# Fitting a helical minibinder to a Staphylothermus phosphohydrolase

The site in question mixes greasy side chains with polar and charged groups, spread over strands, loops and a helix. A binder must cover the nonpolar surface while finding partners for any polar groups it takes away from water. The target is a response regulator receiver modulated metal dependent phosphohydrolase from Staphylothermus, possibly just one domain of it. All structures and binding outcomes here are computed, not measured.

Target sequence: MSNNIVMITINDKGYVTPLDKASKIAIYDASKHVVIEELKNPYKEGFWILEEVFDKYDPAIIITGEISEELAYDVEENGVKVYVAKPHKIHDLIRDLFL

Starting binder, 79 residues: PPLPGETEEEREARELLARQRAIAREIIIRRVKEGGESADAVRADILAYFREQVPPGDEDLFNTLQILLDVLFLEVLSQ

Here is the predicted structure of the unmutated complex.
Amino acid sequence: MSNNIVMITINDKGYVTPLDKASKIAIYDASKHVVIEELKNPYKEGFWILEEVFDKYDPAIIITGEISEELAYDVEENGVKVYVAKPHKIHDLIRDLFL
Amino acid sequence: PPLPGETEEEREARELLARQRAIAREIIIRRVKEGGESADAVRADILAYFREQVPPGDEDLFNTLQILLDVLFLEVLSQ
Repeated sequence: MSNNIVMITINDKGYVTPLDKASKIAIYDASKHVVIEELKNPYKEGFWILEEVFDKYDPAIIITGEISEELAYDVEENGVKVYVAKPHKIHDLIRDLFL
Repeated sequence: PPLPGETEEEREARELLARQRAIAREIIIRRVKEGGESADAVRADILAYFREQVPPGDEDLFNTLQILLDVLFLEVLSQ
């Protein structure tokens, strides 16, 4: 499985949002420079469902607005590097770069 | 030219990100993909360079550059 997938947790408007508040996960393919899919965020149903999504897409990176230290550790145990991108005065830089 | 509603500070950050993206991309292509250097070693060099380019105290801009760099590695090395 290619390791060129980036997941980004977003709201309905495409802004990077905390994992527990995001409505969607965008699946960005870095080799194609495009979002290939947007998923309804499964996290509310439990971390094990999110693990199934990781198994399906084999992402290298997840970018989120916020994540607890404990959950970030669990995500990284799955081989997924966690980045937090807080809302910023240079708002939407992640959206502009990838989305 | 500035984007609608964009402050001067926002424009400067956006332009800095675009400039640093182009520089980092070329370094990865030349040193890692073509040159065979260790990706980890080149990544560390680029991060040190980014630290010097970012205004002191702007950790969000530096964090954005770190994210950009790691996505650039995925992009360049997948091609």

At the outset, binder helix 1 meets target Lys89, Ile90 and Leu93, while helix 3 runs from target His88 past Tyr83 and Phe98 to Asn4 and His33. Every swap is made in the binder, on the running best, which is initially the starting design.

## 1. D60F + L61I

Versus the running best, the D60F + L61I variant is predicted to be about as good a binder. In helix 3, Asp60 hydrogen-bonds to target His88, and Leu61 rests on target Ile90. Phe60 gives up the hydrogen bond but lies against both residues, while Ile61 only grazes Ile90. Gains and losses may cancel. Neither swap is kept.

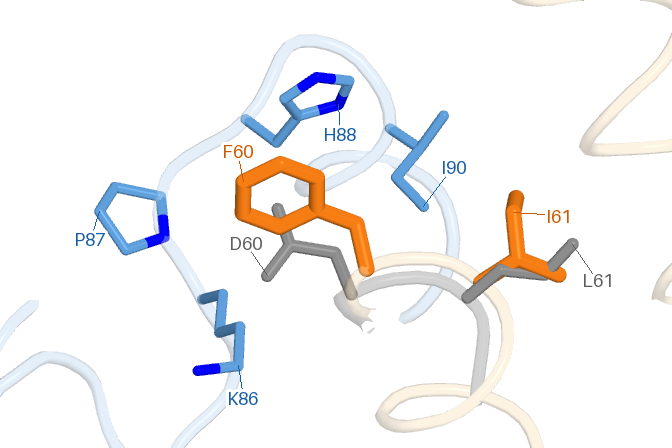
D60F + L61I near target His88 and Ile90, with old side chains gray, new ones orange and target residues blue. Dashes in these pictures mark polar contacts in a single prediction; some don't hold up in repeat predictions, and the text doesn't count them.

## 2. R43H + L74Y

Engineered into the running best, R43H + L74Y greatly loosens predicted binding. Binder Arg43, in helix 2, just brushes target Tyr83, whereas Leu74, in helix 3, nestles against target Asn4, Ala60 and Ile61. The variant has no reliable placement on the target. Tyrosine may be too bulky there, but the paired swaps share the blame.

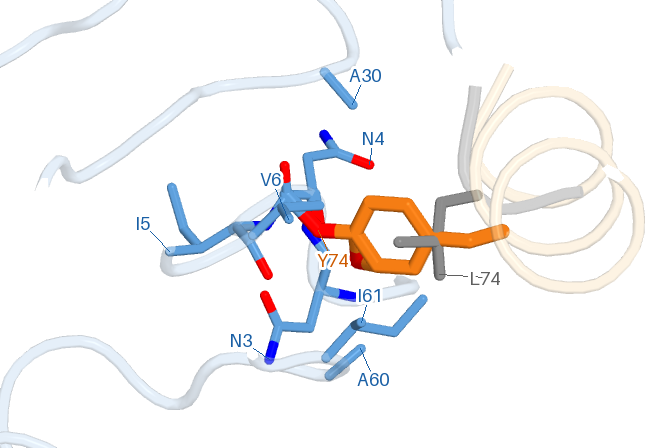
L74Y near target Asn4, Ala60 and Ile61.

## 3. L17K + V71T

L17K + V71T: a worse binder, by prediction. Binder Leu17, in helix 1, leans on target Leu93, and Val71, in helix 3, on target Phe98. Both swaps put polar groups at nonpolar contacts, and the modelled arrangement becomes uncertain. Either could be responsible, and both are dropped.

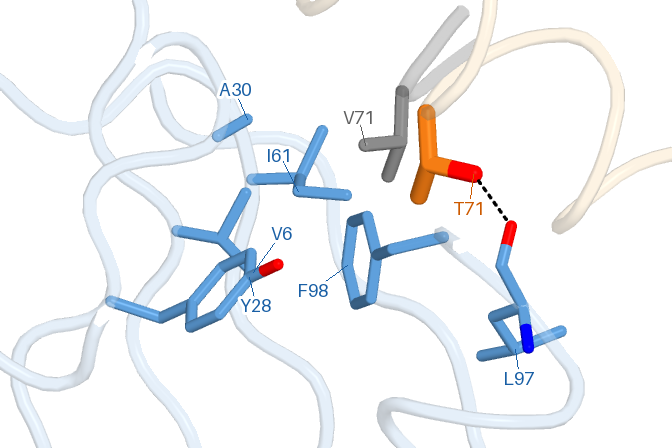
V71T near target Val6, Ile61 and Phe98.

## 4. L17R

L17R, when placed in the running best, shifts predicted binding very favorably. Where Leu17 lies on target Leu93, Arg17 only skims target Asp96 and Leu97. The wider interface rearranges: binder Arg21 gains target Leu99 and Thr64 gains target Leu97. Meanwhile binder Glu9 loses its salt bridge to target Lys89, and packing on target His88 and Ile94 lapses.

Arginine's own contacts hardly explain so large a gain. Its positive charge near Asp96 may favor a better seating of the whole binder. L17R is carried forward.

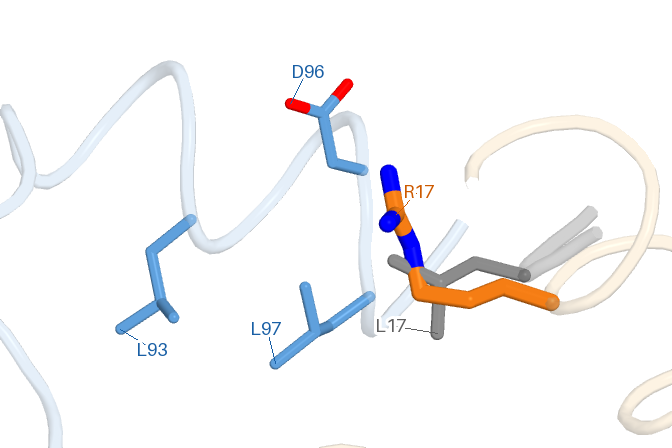
L17R near target Leu93, Asp96 and Leu97.

## 5. D60E

The D60E variant is set against the running best, and its predicted binding is essentially indistinguishable. Binder Asp60 now forms a salt bridge with target Lys86. Glutamate keeps that bridge and adds some packing on the lysine, so this position seems to accept either length of acid. The running best is unchanged.

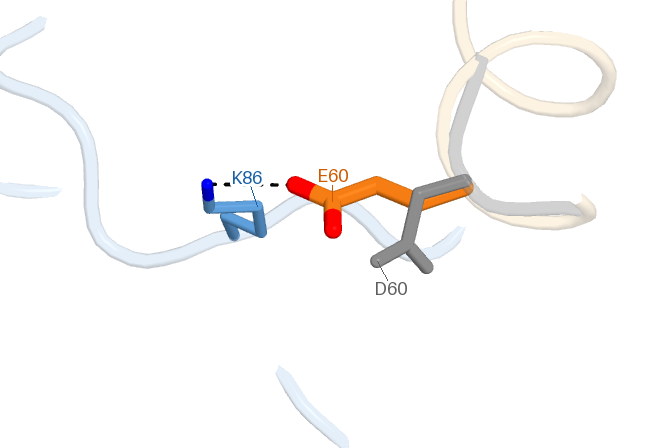
D60E beside target Lys86.

## 6. R17E

Predicted affinity after R17E stands far below that of the running best. Binder Glu17, like Arg17, makes only glancing contact with target Asp96 and Leu97. Since the contacts are alike, charge is the likely cause: a carboxylate would repel Asp96 even without close packing.

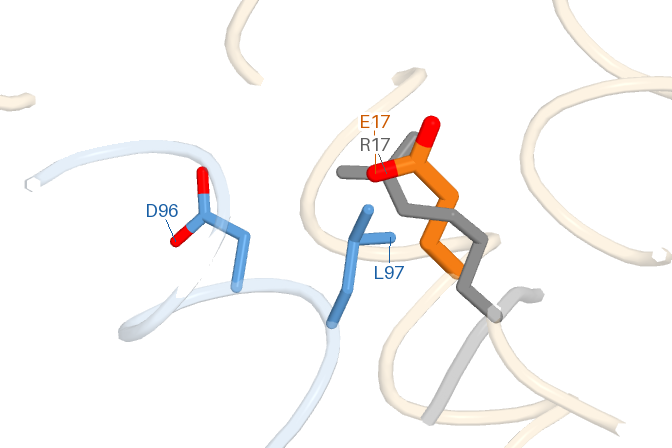
R17E near target Asp96 and Leu97.

## 7. I67K

Versus the running best, the I67K variant is probably a much weaker binder. Ile67, midway along binder helix 3, sits among target Ile63, Tyr83, Leu97 and Phe98. With lysine, no dependable complex emerges. Burying a charge among these largely nonpolar side chains presumably costs hydration with little in return.

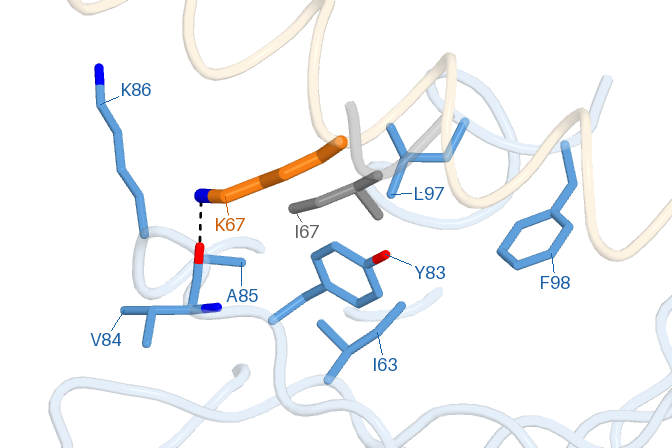
I67K near target Ile63, Tyr83, Leu97 and Phe98.

## 8. L74W

Engineered into the running best, L74W is expected to loosen binding sharply. Binder Leu74 fits against target Asn4, Ala60 and Ile61, but the tryptophan variant finds no convincing position. The rigid indole probably needs more room than is available, so being hydrophobic is not enough.

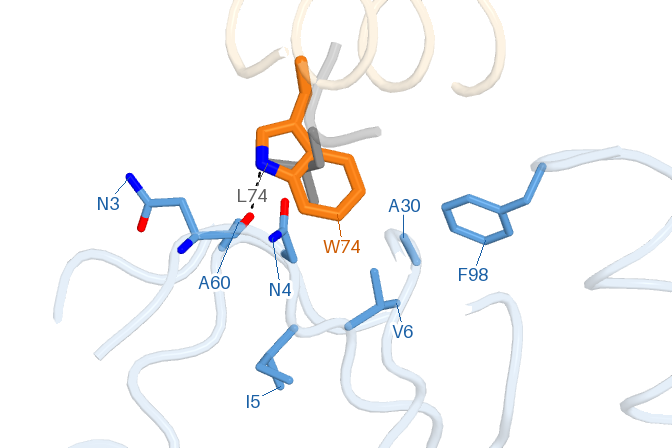
L74W near target Asn4, Val6 and Ala60.

## 9. R43D + V71A

R43D + V71A: a far worse binder in the model. In the running best, binder Arg43 hydrogen-bonds to target Tyr83, and Val71 touches target Phe98. The variant's placement is unresolved. Aspartate shortens one side chain and reverses its charge, while alanine trims nonpolar surface from the other. Their effects cannot be separated.

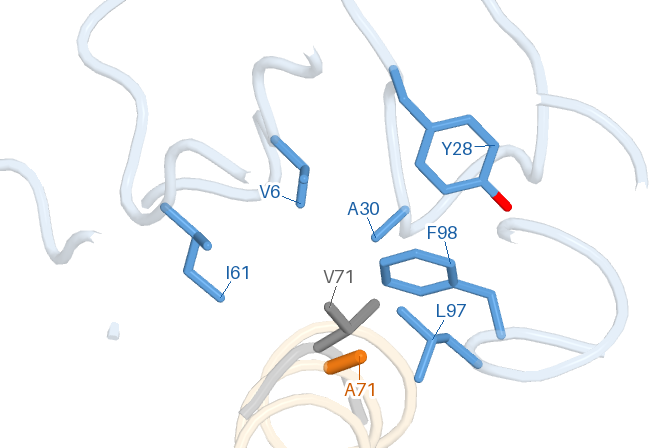
V71A near target Val6, Ile61 and Phe98.

## 10. N63D

N63D, when placed in the running best, shifts computed binding very unfavorably. Asn63, in binder helix 3, hydrogen-bonds to the backbone of target Val84, whereas Asp63 holds no lasting contact. Aspartate has nearly the same shape but cannot donate a hydrogen bond, which may be what that backbone needs. Binder Arg17 gains a salt bridge to target Asp96, but Thr64 slips off target Leu97 and Leu74 off target Asn4.

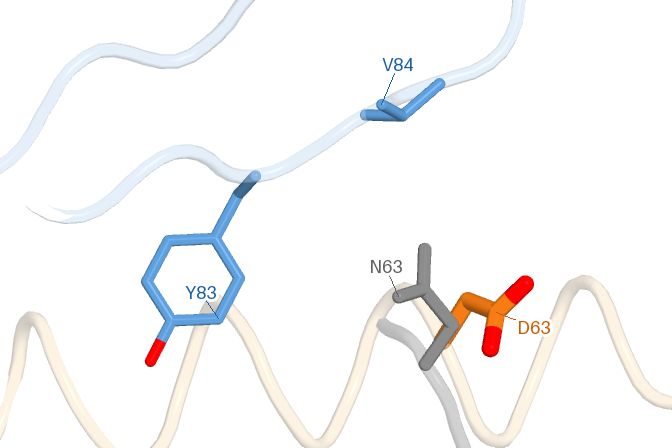
N63D near target Tyr83 and Val84.

## 11. T64S

The T64S variant is set against the running best, and its predicted binding is superior. Threonine and serine at this helix 3 position both touch target Leu97. The new contacts lie elsewhere: binder Leu3 reaches target Arg95, and Arg17 settles onto Leu97. Removing a methyl group perhaps lets the binder sit closer. T64S joins L17R in the running best.

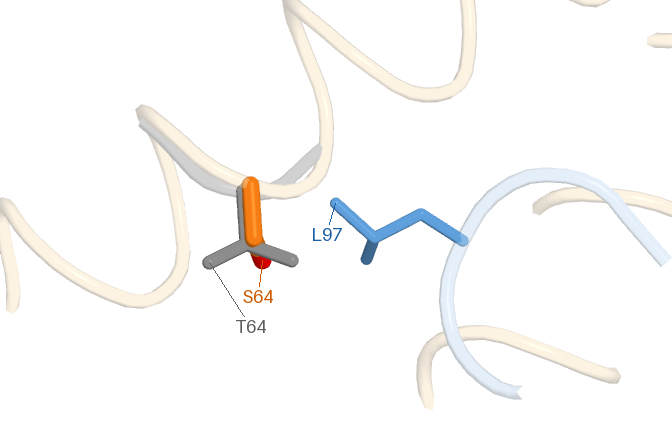
T64S beside target Leu97.

## 12. L68F

Predicted affinity after L68F stands below that of the running best. Both leucine and phenylalanine at this helix 3 position lie on target Leu97. With the ring present, binder Arg17 trades its packing on Leu97 for a hydrogen bond to the target Asp96 backbone. Binder Leu3 leaves target Arg95, and Ile67 leaves target Ile63. The extra bulk seems to displace its neighbours.

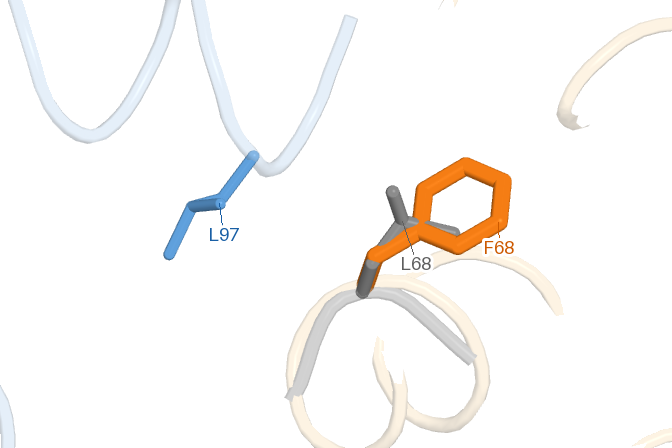
L68F beside target Leu97.

## 13. V71Y

Versus the running best, the V71Y variant is predicted to be by far the weaker binder. The compact binder Val71 meets target Phe98, whereas tyrosine leaves the complex poorly defined. A large ring with a hydroxyl probably cannot fit the same space. The earlier threonine and alanine variants are consistent with a preference for valine, though each carries another swap.

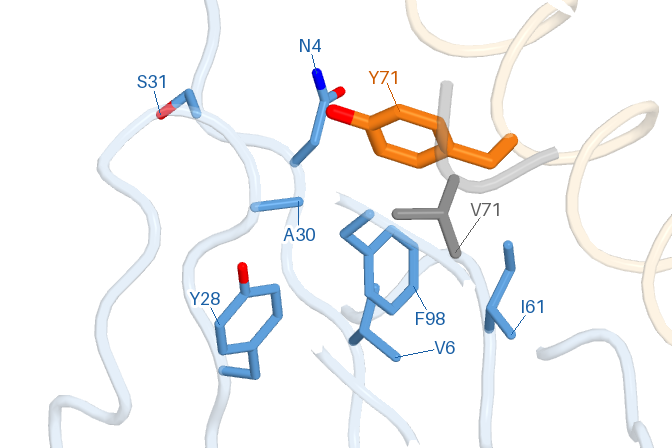
V71Y near target Val6, Tyr28 and Phe98.

## 14. L74T

Engineered into the running best, L74T markedly loosens modelled binding. Binder Thr74 still touches target Asn4 and picks up Ala30, but loses leucine's hold on Ala60 and Ile61. Threonine seems too short and polar to fill a space for which the aromatic rings appear too large.

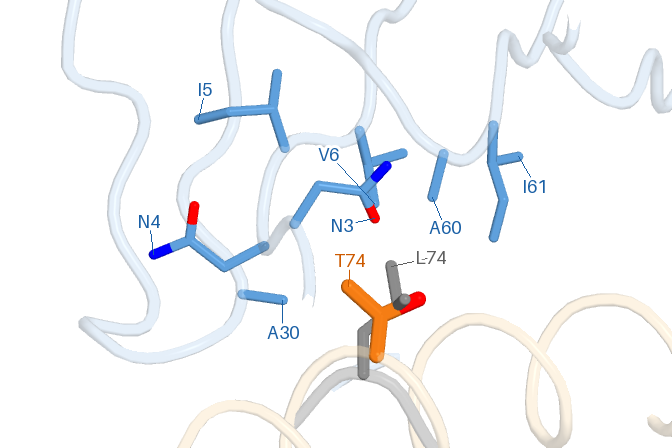
L74T near target Asn4, Ala30, Ala60 and Ile61.

## 15. L74E

L74E: a much worse binder, as computed. Leucine's packing on target Asn4, Ala60 and Ile61 gives way to an uncertain complex. Glutamate has enough reach, but it would press a carboxylate against mostly nonpolar surface, probably at a heavy cost in lost hydration.

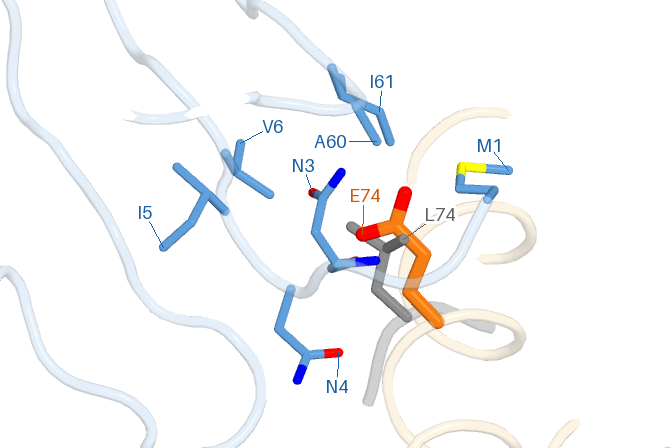
L74E near target Asn4, Ala60 and Ile61.

## 16. D60E + N63H

D60E + N63H, when placed in the running best, favorably shifts predicted binding. Binder Glu60 reproduces the packing and salt bridge that Asp60 makes with target Lys86. Binder His63 preserves the hydrogen bond to the target Val84 backbone and adds packing on target Tyr83.

Unlike aspartate, histidine can donate a hydrogen bond, and it also offers a flat ring. Since D60E alone is neutral in an earlier background, His63 is the likelier source of the gain, although it is not tested alone. Both swaps are carried forward.

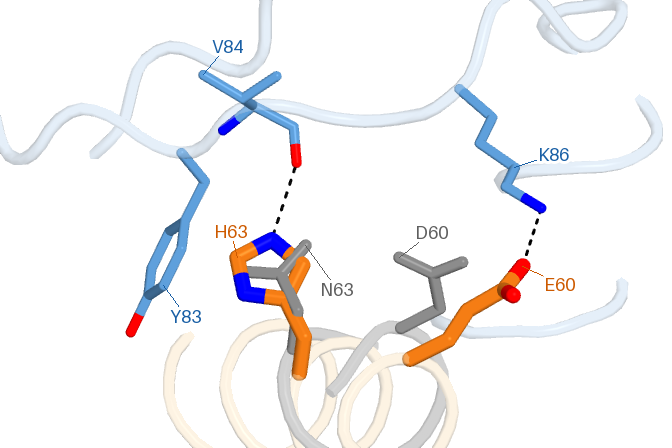
D60E + N63H near target Tyr83, Val84 and Lys86.

## 17. D70N

The D70N variant is set against the running best, and its predicted binding is greatly inferior. Asp70, in binder helix 3, lies against target Tyr83 and hydrogen-bonds to it. With asparagine, the binder has no trustworthy placement. Size barely changes, so the charge probably matters: a carboxylate accepts a hydrogen bond from a tyrosine hydroxyl more strongly than an amide does.

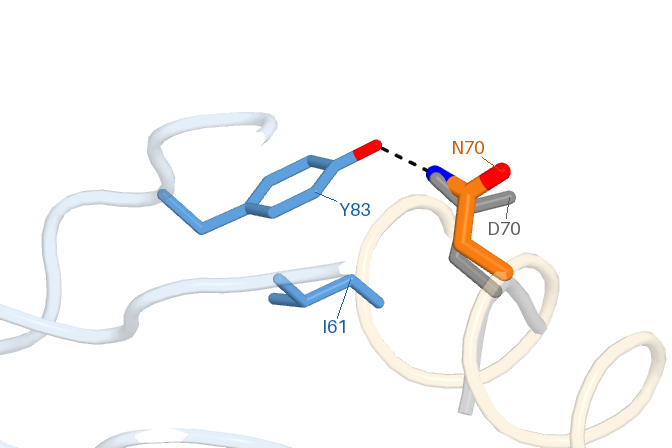
D70N near target Ile61 and Tyr83.

## 18. R21V

Predicted affinity after R21V stands far beneath that of the running best. Arg21, in binder helix 1, hydrogen-bonds to the target Phe98 backbone and lies along Leu99. Valine can make no such side-chain bond and touches target Leu97 instead.

Binder Arg17, Ala18 and Arg25 find new contacts at the target's C-terminal end, but helix 3 suffers: Gln66 loses target Tyr83, Ile67 loses Leu97 and Val71 loses Phe98. Arg21 thus appears to help hold both helices in register.

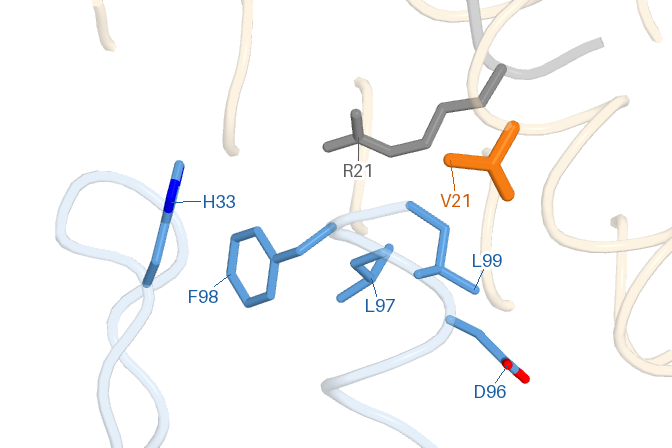
R21V near target Leu97, Phe98 and Leu99.

## 19. L74Q

Versus the running best, the L74Q variant is probably a far weaker binder. Binder Leu74 packs against target Asn4, Ala60 and Ile61, while glutamine yields no credible arrangement. Because this neutral amide fares poorly just as glutamate does, charge alone is unlikely to be the problem. The spot seems to need leucine's nonpolar, branched tip.

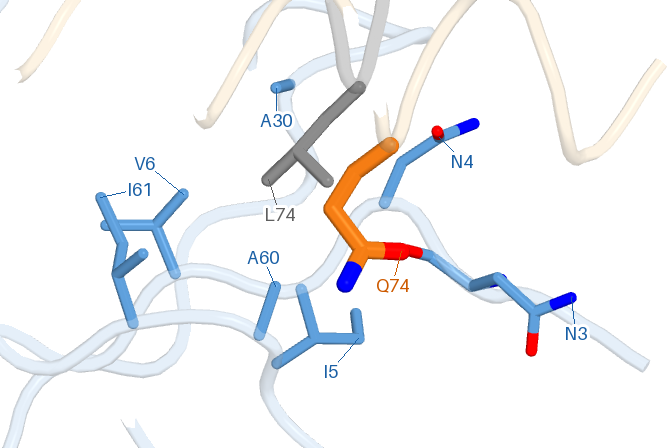
L74Q near target Asn4, Ala60 and Ile61.

## What the target wants

The best design overall is design 16, carrying L17R + D60E + N63H + T64S. It is predicted to bind far better than the starting design, and its interface is modelled with confidence.

Final binder: PPLPGETEEEREARELRARQRAIAREIIIRRVKEGGESADAVRADILAYFREQVPPGDEELFHSLQILLDVLFLEVLSQ

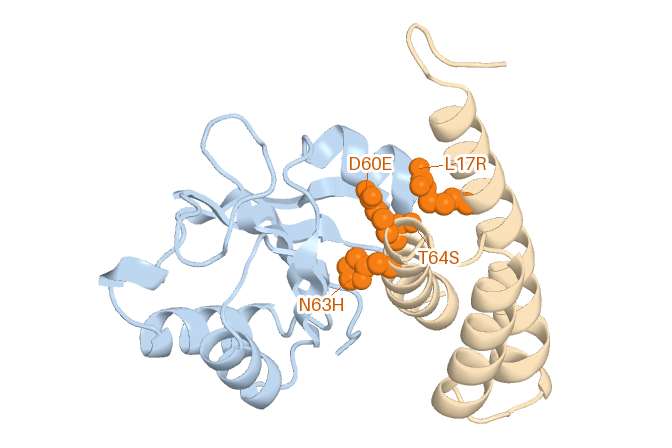
The whole final complex, with the target pale blue, the binder pale orange and side chains that differ from the start as orange spheres.

The predictions favor a closely fitted nonpolar stripe on binder helix 3: Ile67 against target Tyr83 and Leu97, Val71 against target Val6 and Phe98, and Leu74 against target Asn4, Ala60 and Ile61.

Around that stripe, they favor specific polar partners. Binder position 63 suits a hydrogen-bond donor for the target Val84 backbone, with histidine also covering Tyr83, and position 70 suits aspartate for that same tyrosine. Either acid at position 60 pairs with target Lys86. Binder Gln66 on target Tyr83 and Glu75 on target Ala30 and His33 complete this face, though neither is varied.

In helix 1, the predictions favor Arg21 reaching target Phe98 and Leu99. They also prefer arginine at binder position 17 and serine at 64. Neither is among the final design's main contacts, so their benefit may be indirect.

The changes to avoid, according to the predictions, are aromatic bulk at binder positions 68, 71 and 74, lysine at 67, polar side chains at 74, an acid at 17 or 63, and loss of either the carboxylate at 70 or the long arginine at 21.